Q: What are the two sequences?

A: The target is arsenate reductase from Carnobacterium, possibly a single domain of it: MLNFYEHKLCSTCRKGRKWLKNNAIEFQTIDMIAQPPSKEQLIAWMTASDLPVSRFFNGKGNRYRELNLKDHLSDMTIEAAAEILSTDGMLIKRPLITDGSKITLGFNEEDFEKEWLK

The starting design is a 71-residue minibinder: SIKEIEKEIKILKKELKALMKILEKLARELKKTKDKEEKFKLLVQIFKVLGKMDYKELVMKDLKEQIKEAQ

Backbone model:
Amino acid sequence: MLNFYEHKLCSTCRKGRKWLKNNAIEFQTIDMIAQPPSKEQLIAWMTASDLPVSRFFNGKGNRYRELNLKDHLSDMTIEAAAEILSTDGMLIKRPLITDGSKITLGFNEEDFEKEWLK
Amino acid sequence: SIKEIEKEIKILKKELKALMKILEKLARELKKTKDKEEKFKLLVQIFKVLGKMDYKELVMKDLKEQIKEAQ
């Protein structure tokens, strides 16, 4: 059973749900605004993934680039990043899909095929 | 109705302009700030503003799609 963290108005989340349904993969949705992941859960995901903390931020658009947020995040500890992300689910890259041990962030067909097709 | 949806979009545009001004002020403060702890506090405030802006932009996009489908 996959946990699918989403926001209901997010078009990328809609693509992710459609892909999983088309491939007959079971999942349950979690509204990450109403039920945001805890700081501790975010620390666990970032640690296990070994990805840069910036990958967990919803960081598209001109504002993100103009403020050099990627550079500011590159020096940030996992704990500090998790502190920020736990305050507002809108900040987290979506959809976030997990089976409890591994994750995918956003929508990428190759990543989905690698991680979620058996 | 379409008129009610257009009124909501106008309100969201005003709110986004106000948030943009706050963001610009915070960005200027971030550039001046050298202390790591003060930088982190500014980054927290910046992300809070960005989150609010992203949410309002998503709602506005959805409202625009509703108008398009009603026509």

Q: Where do they meet?

A: The binder's second helix runs along the target, with F40 against target M76, A80 and I84, and F47 among target F57, L69, L73, I84 and L91. Binder D54 and E57 form salt bridges with target R94 and R63, respectively. From the first helix, L23 touches target R63 and L67, and L30 touches target H72. All structures and binding changes here are computed predictions, not observations.

Q: What does L43H + F47Y do to the starting design?

A: The variant is predicted to bind more weakly. Binder H43 gains hydrogen bonds to target Y64 and H72, but Y47 loses target L69 and I84 while picking up Y64 and H72. A hydroxyl may suit this largely hydrophobic patch poorly.

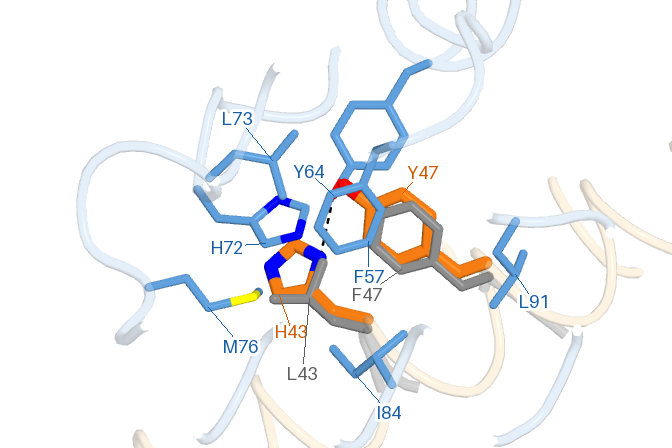
F47Y and L43H near target Y64, H72 and I84, with old side chains in gray, new ones in orange and target residues in blue. Only one of the repeated predictions is pictured each time, with dashes for its possible hydrogen bonds; a bond that most other predictions lack is treated as absent in the text.

Q: What about E57F + L58E?

A: Predicted affinity decreases. Binder E58 forms a salt bridge with target R94, but phenylalanine at binder position 57 gives up the bridge to target R63 and finds no lasting partner. Binder L50 also leaves R63. The new charge pair apparently does not cover those losses.

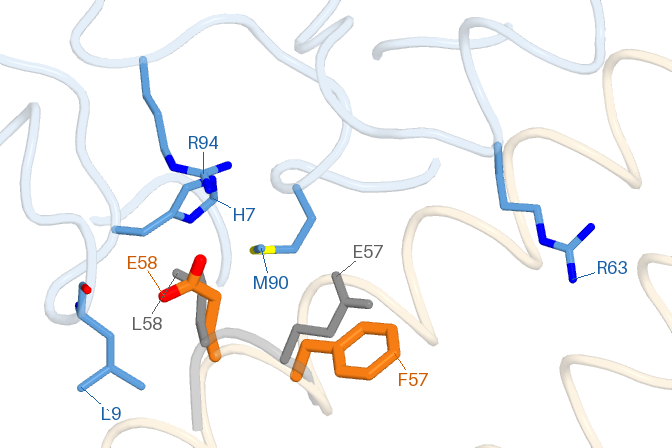
L58E and E57F with target H7, L9, R63, M90 and R94.

Q: And F40D + E57R?

A: This is expected to be a weaker binder. Binder F40 covers target M76, A80 and I84, whereas the small, charged aspartate only grazes M76. Binder R57 loses the salt bridge to target R63, which now shares its charge. Either mutation could be responsible.

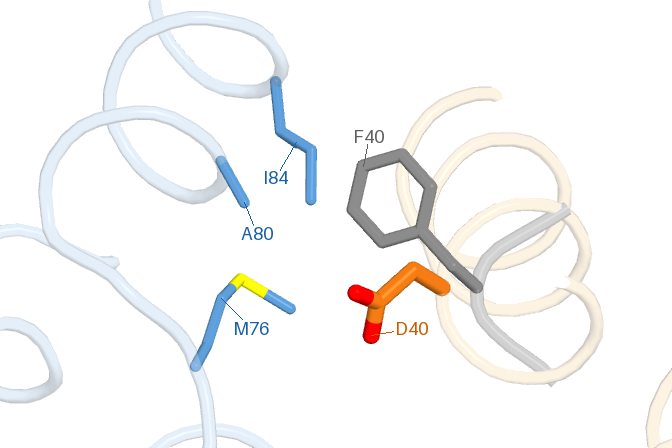
F40D beside target M76, A80 and I84.

Q: How does L50I + D62H fare?

A: It is predicted to bind more tightly and becomes the parent sequence. Binder I50 still rests on target R63, and H62 on target L9. Elsewhere, binder F47 gains target Y64, and binder D54 gains a salt bridge to R63 while losing target N58 and M90. Binder V44 loses its packing against target I84. The benefit may come from this rearrangement, though neither mutation can be credited alone.

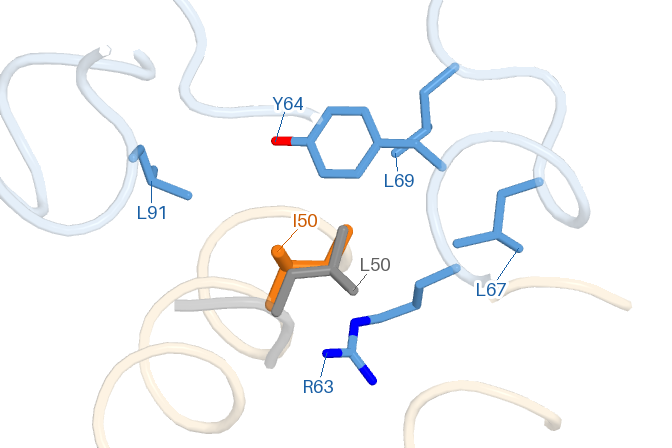
L50I with target R63, Y64, L67, L69 and L91.

Q: What happens with L43Y + L58M?

A: Predicted affinity decreases sharply. Binder Y43 adds a hydrogen bond to target H72 and reaches M76, while M58 extends the leucine's contacts with target H7 and L9 to C10 and M90. Binder F47 loses target L69, but the contacts, mostly gains, do not explain so large a drop.

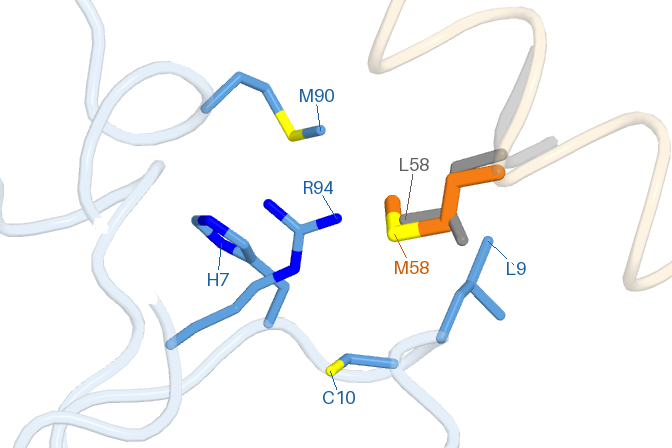
L58M among target H7, L9, C10, M90 and R94.

Q: What about L30F + G51H?

A: The variant is predicted to bind far worse, and no reliable bound structure emerges. In the parent sequence, L30 lies against target H72, and G51 sits close to target D88, M90 and L91. Glycine has no side chain, so a histidine there may simply not fit, although the larger residue at 30 could also interfere.

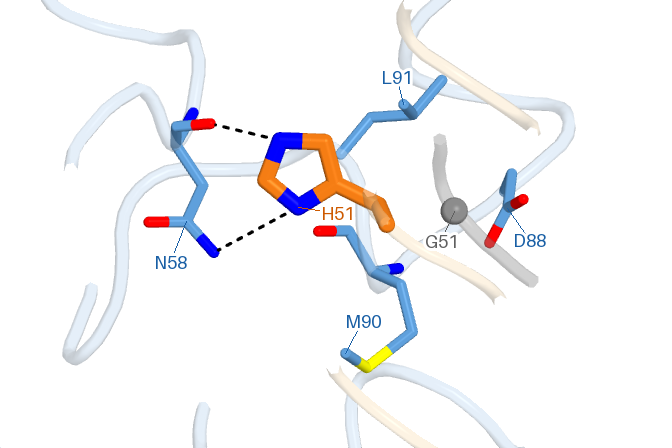
G51H with target N58, D88, M90 and L91.

Q: And A27G + Y55E?

A: This one is expected to be a stronger binder, and both mutations join the parent sequence. Binder position 27 still only brushes target L67, and E55 lies against target M90 as the tyrosine did. That contact evidently needs no aromatic ring, but the contacts leave the improvement unexplained.

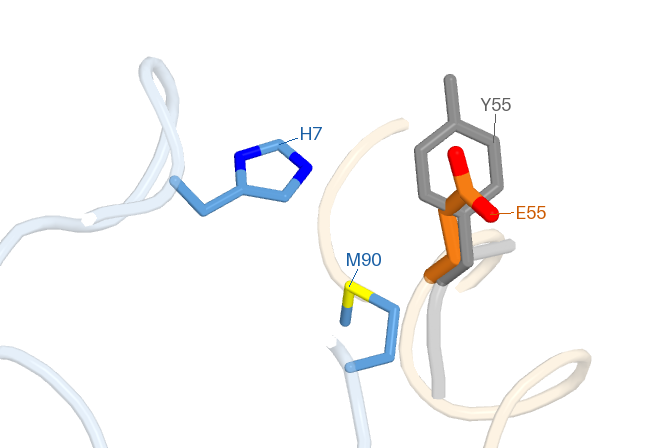
Y55E beside target H7 and M90.

Q: What comes of M20L + I50V + E55L + E57R?

A: It is predicted to bind worse. Binder L20 gains target R63 and L55 keeps target M90, but the shorter V50 loses the isoleucine's packing on target R63 and Y64. The salt bridges from binder positions 54 and 57 to R63 both disappear, plausibly outweighing the gain.

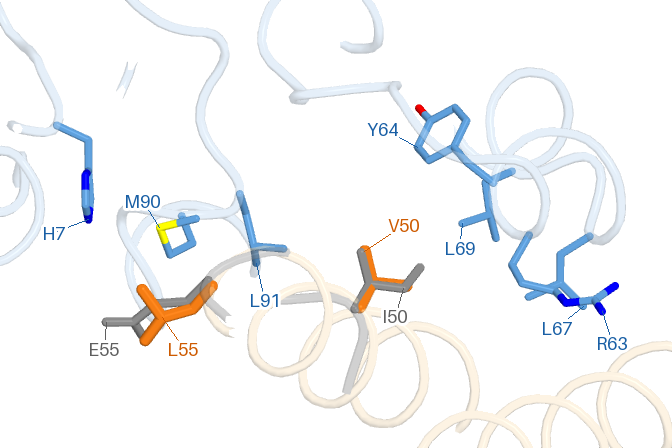
I50V and E55L with target R63, Y64, L69, M90 and L91.

Q: How about L43V + L58V?

A: A much weaker binder is expected. Binder V43 keeps target H72, while V58 keeps target L9 but loses H7. Binder F47 also loses target I84, and D54 its bridge to target R63, despite new packing by binder V44 and I46. Valine is shorter than leucine and less suited to helices, and either property may matter.

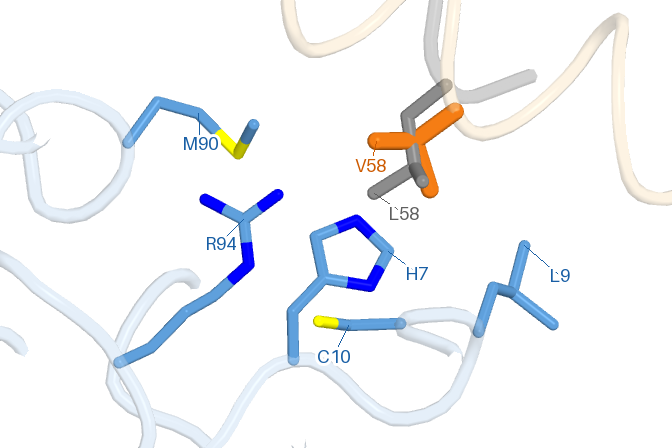
L58V near target H7, L9, C10, M90 and R94.

Q: What does L23A + I46P do?

A: Predicted affinity decreases. Binder A23 retains target L67 but no longer reaches R63. P46 gains target L69, yet proline cannot donate a backbone hydrogen bond and may distort the second helix. That would fit binder F40 losing target I84, even as other contacts form.

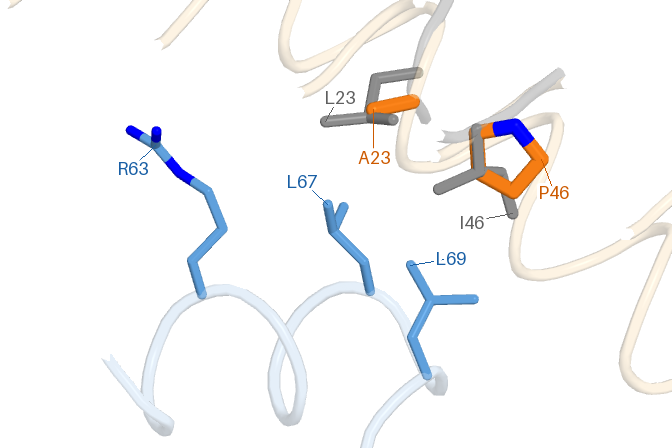
L23A and I46P with target R63, L67 and L69.

Q: And K39Y + F40I?

A: The variant is predicted to bind more weakly. Binder Y39 packs against and hydrogen-bonds to target H72, which the lysine hardly reached. I40, however, keeps none of the phenylalanine's contacts with target M76, A80 and I84. Hydrophobic character alone seems insufficient there, and the ring's reach probably matters.

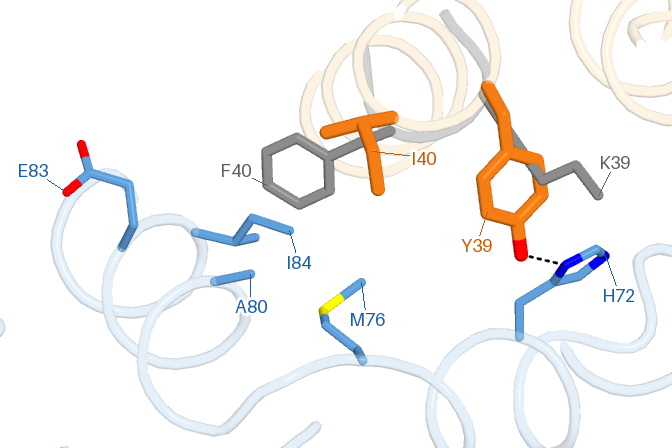
F40I and K39Y with target H72, M76, A80, E83 and I84.

Q: What about K39Q + V44K + K48A + K61Q?

A: Predicted affinity increases, and this becomes the parent sequence. Binder V44 only skims target I84, whereas the long, positive lysine forms a salt bridge with target E83. Binder Q39 hardly meets target H72, and A48 and Q61 have no lasting target contacts. The bridge is the likeliest explanation, though removing the other lysines could contribute.

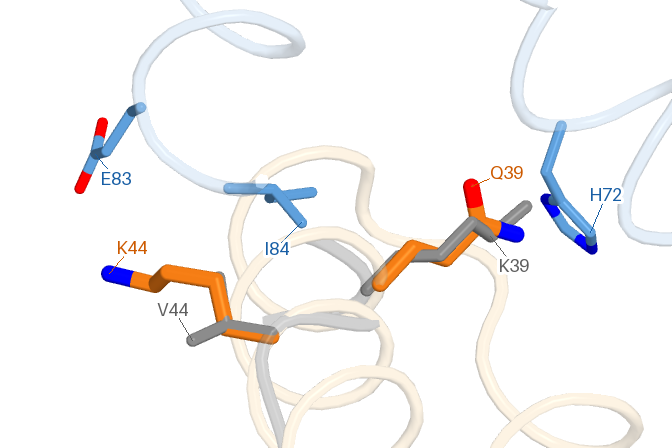
V44K and K39Q beside target H72, E83 and I84.

Q: How does L23F + G27D compare?

A: Predicted affinity is essentially unchanged, and the parent sequence stays. Binder F23 trades target R63 and L67 for Y64 and R65, and D27 meets target N68. The second helix gains some contacts and loses others, including binder F47's with Y64, so the changes may roughly cancel.

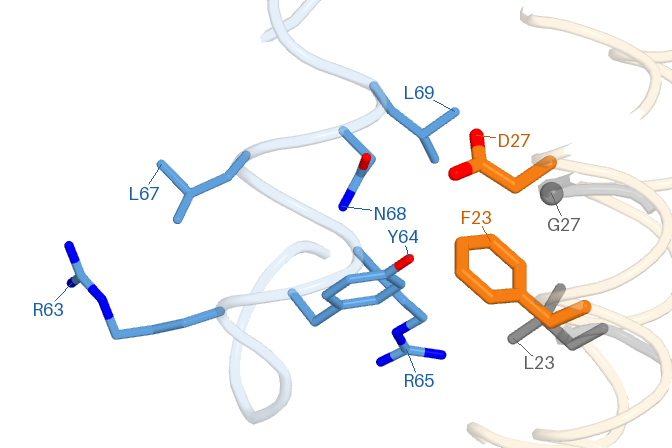
L23F and G27D with target R63, Y64, R65, L67 and N68.

Q: What happens with F47L + E57L?

A: It is expected to be a weaker binder. Binder L47 keeps target I84 and L91 but loses target F57, Y64, L69 and L73, suggesting that leucine underfills the pocket. Binder L57 cannot form a salt bridge with target R63, and the bridges from binder K44 and D54 also go.

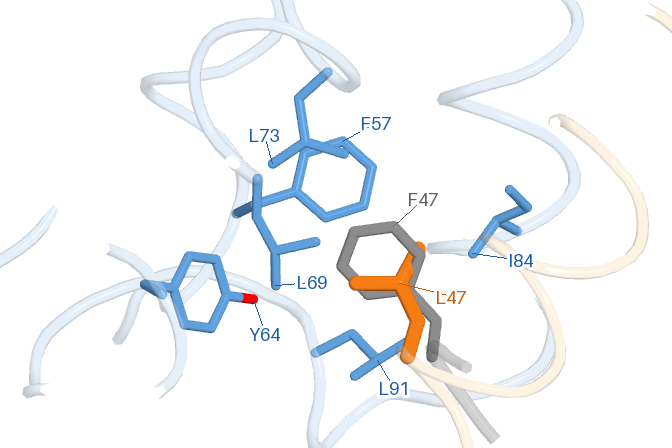
F47L among target F57, Y64, L69, L73, I84 and L91.

Q: And K52G + L58E?

A: This variant is predicted to bind worse. Binder E58 hydrogen-bonds to target H7 and pairs with target R94, but gives up the leucine's packing on target L9. Binder position 52 remains barely in reach of target D88. The lost hydrophobic contact may be costly, or glycine may loosen the helix.

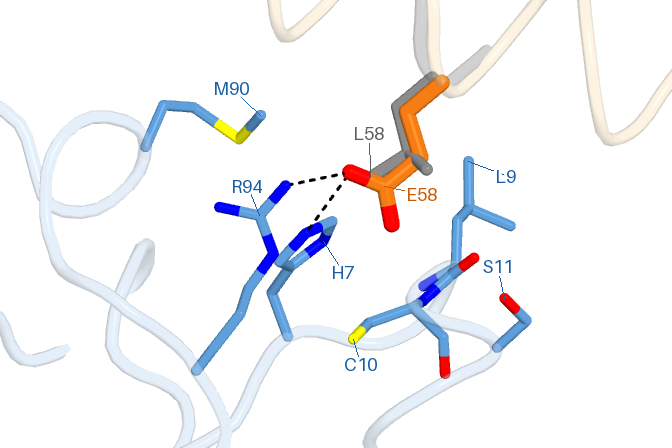
L58E with target H7, L9, C10, S11, M90 and R94.

Q: What about G27I + F47I + D54E + E57D?

A: Predicted affinity decreases greatly. Binder I27 gains packing on target L67, and both acids still pair with target R63, with E54 also reaching target K60. But binder I47 loses target Y64, L69 and L73, and the K44 bridge to target E83 breaks. A poorly filled pocket is again a plausible cause.

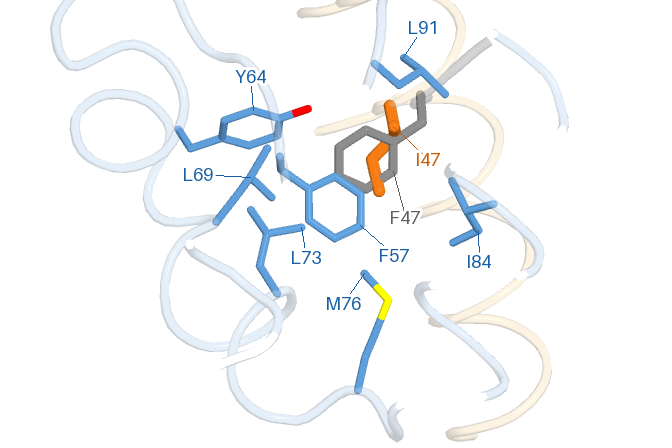
F47I among target F57, Y64, L69, L73, I84 and L91.

Q: How does F47R + M53Y fare?

A: It is predicted to bind much more weakly, with no dependable model of the complex. Binder M53 makes only glancing contact with target R63, whereas F47 sits in the hydrophobic pocket. Burying a charged arginine there is probably costly, although the tyrosine's effect cannot be separated out.

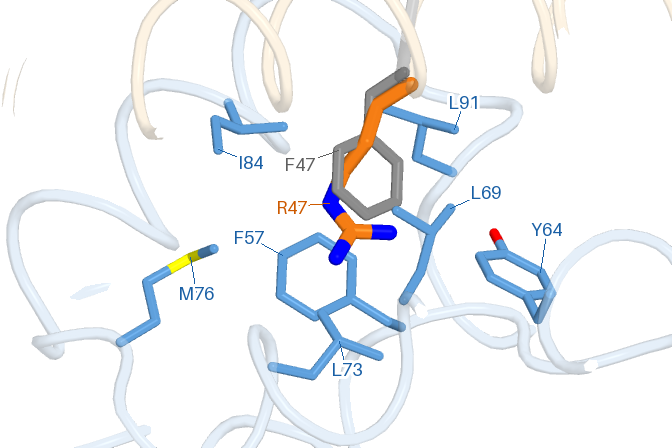
F47R with target F57, Y64, L69, L73, I84 and L91.

Q: And L23E + G27A + L43Q + I50M?

A: A far weaker binder is expected. Binder E23 exchanges packing on target R63 and L67 for a salt bridge with R65, and A27 has no stable contact. Q43 hydrogen-bonds to target H72 but stops packing against it, while M50 shifts from target R63 and Y64 to L69. Binder F47 loses Y64 and D54 its R63 bridge, so the new polar contacts seem a poor trade.

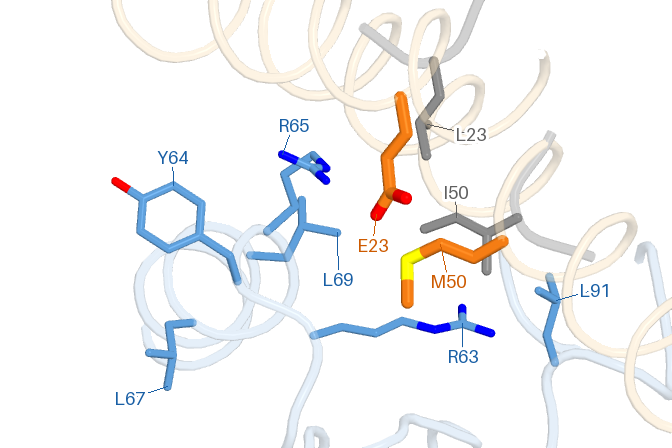
I50M and L23E with target R63, Y64, R65, L67 and L69.

Q: What does Q39T + G51F + E57R + L58W do?

A: The variant is predicted to bind far worse, and its placement on the target is uncertain. Binder Q39 has little contact to lose, but the other mutations put bulk near target M90 and L91, a positive charge near target R63, and a large ring by target H7 and L9. Crowding and repulsion are both plausible.

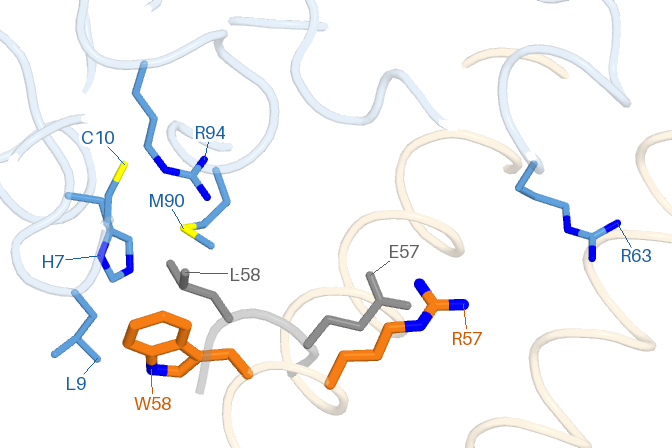
L58W and E57R with target H7, L9, R63, M90 and R94.

Q: Which design comes out best overall?

A: The one carrying A27G + K39Q + V44K + K48A + L50I + Y55E + K61Q + D62H. It is predicted to bind far more tightly than the starting design, with a confidently modelled interface.

Its sequence is: SIKEIEKEIKILKKELKALMKILEKLGRELKKTKDKEEQFKLLKQIFAVIGKMDEKELVMQHLKEQIKEAQ

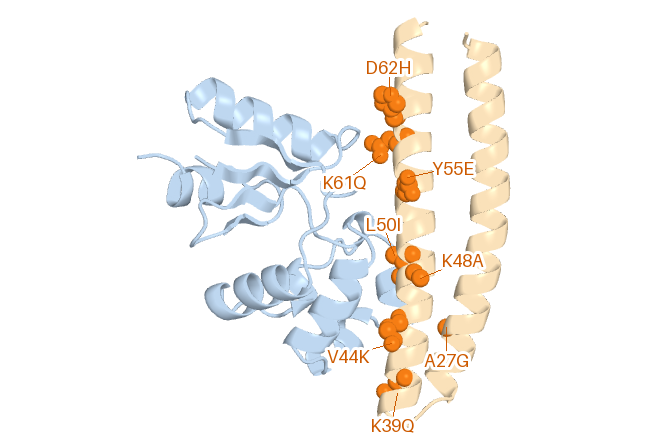
The whole final complex, with the target in pale blue, the binder in pale orange and side chains that differ from the start as orange spheres.

Q: What does this target want from a binder?

A: The predictions favor phenylalanine at binder position 47, filling the pocket of target F57, Y64, L69, L73, I84 and L91, and another at 40, covering target M76, A80 and I84. Around them, they favor leucine at 43 against target H72, isoleucine at 50 against target R63 and Y64, and leucine at 58 against target H7 and L9. Charges fit where they meet a partner, with binder D54 and E57 facing target R63 and binder K44 facing target E83. Positions 23 and 27 appear more adaptable.

The predictions disfavor smaller or more polar replacements for either phenylalanine, losing the acid at binder position 57, bulk at 51 and proline within the second helix. Extra hydrogen bonds or salt bridges also tend not to repay lost hydrophobic packing. Since every variant combines mutations, each of these preferences remains an inference.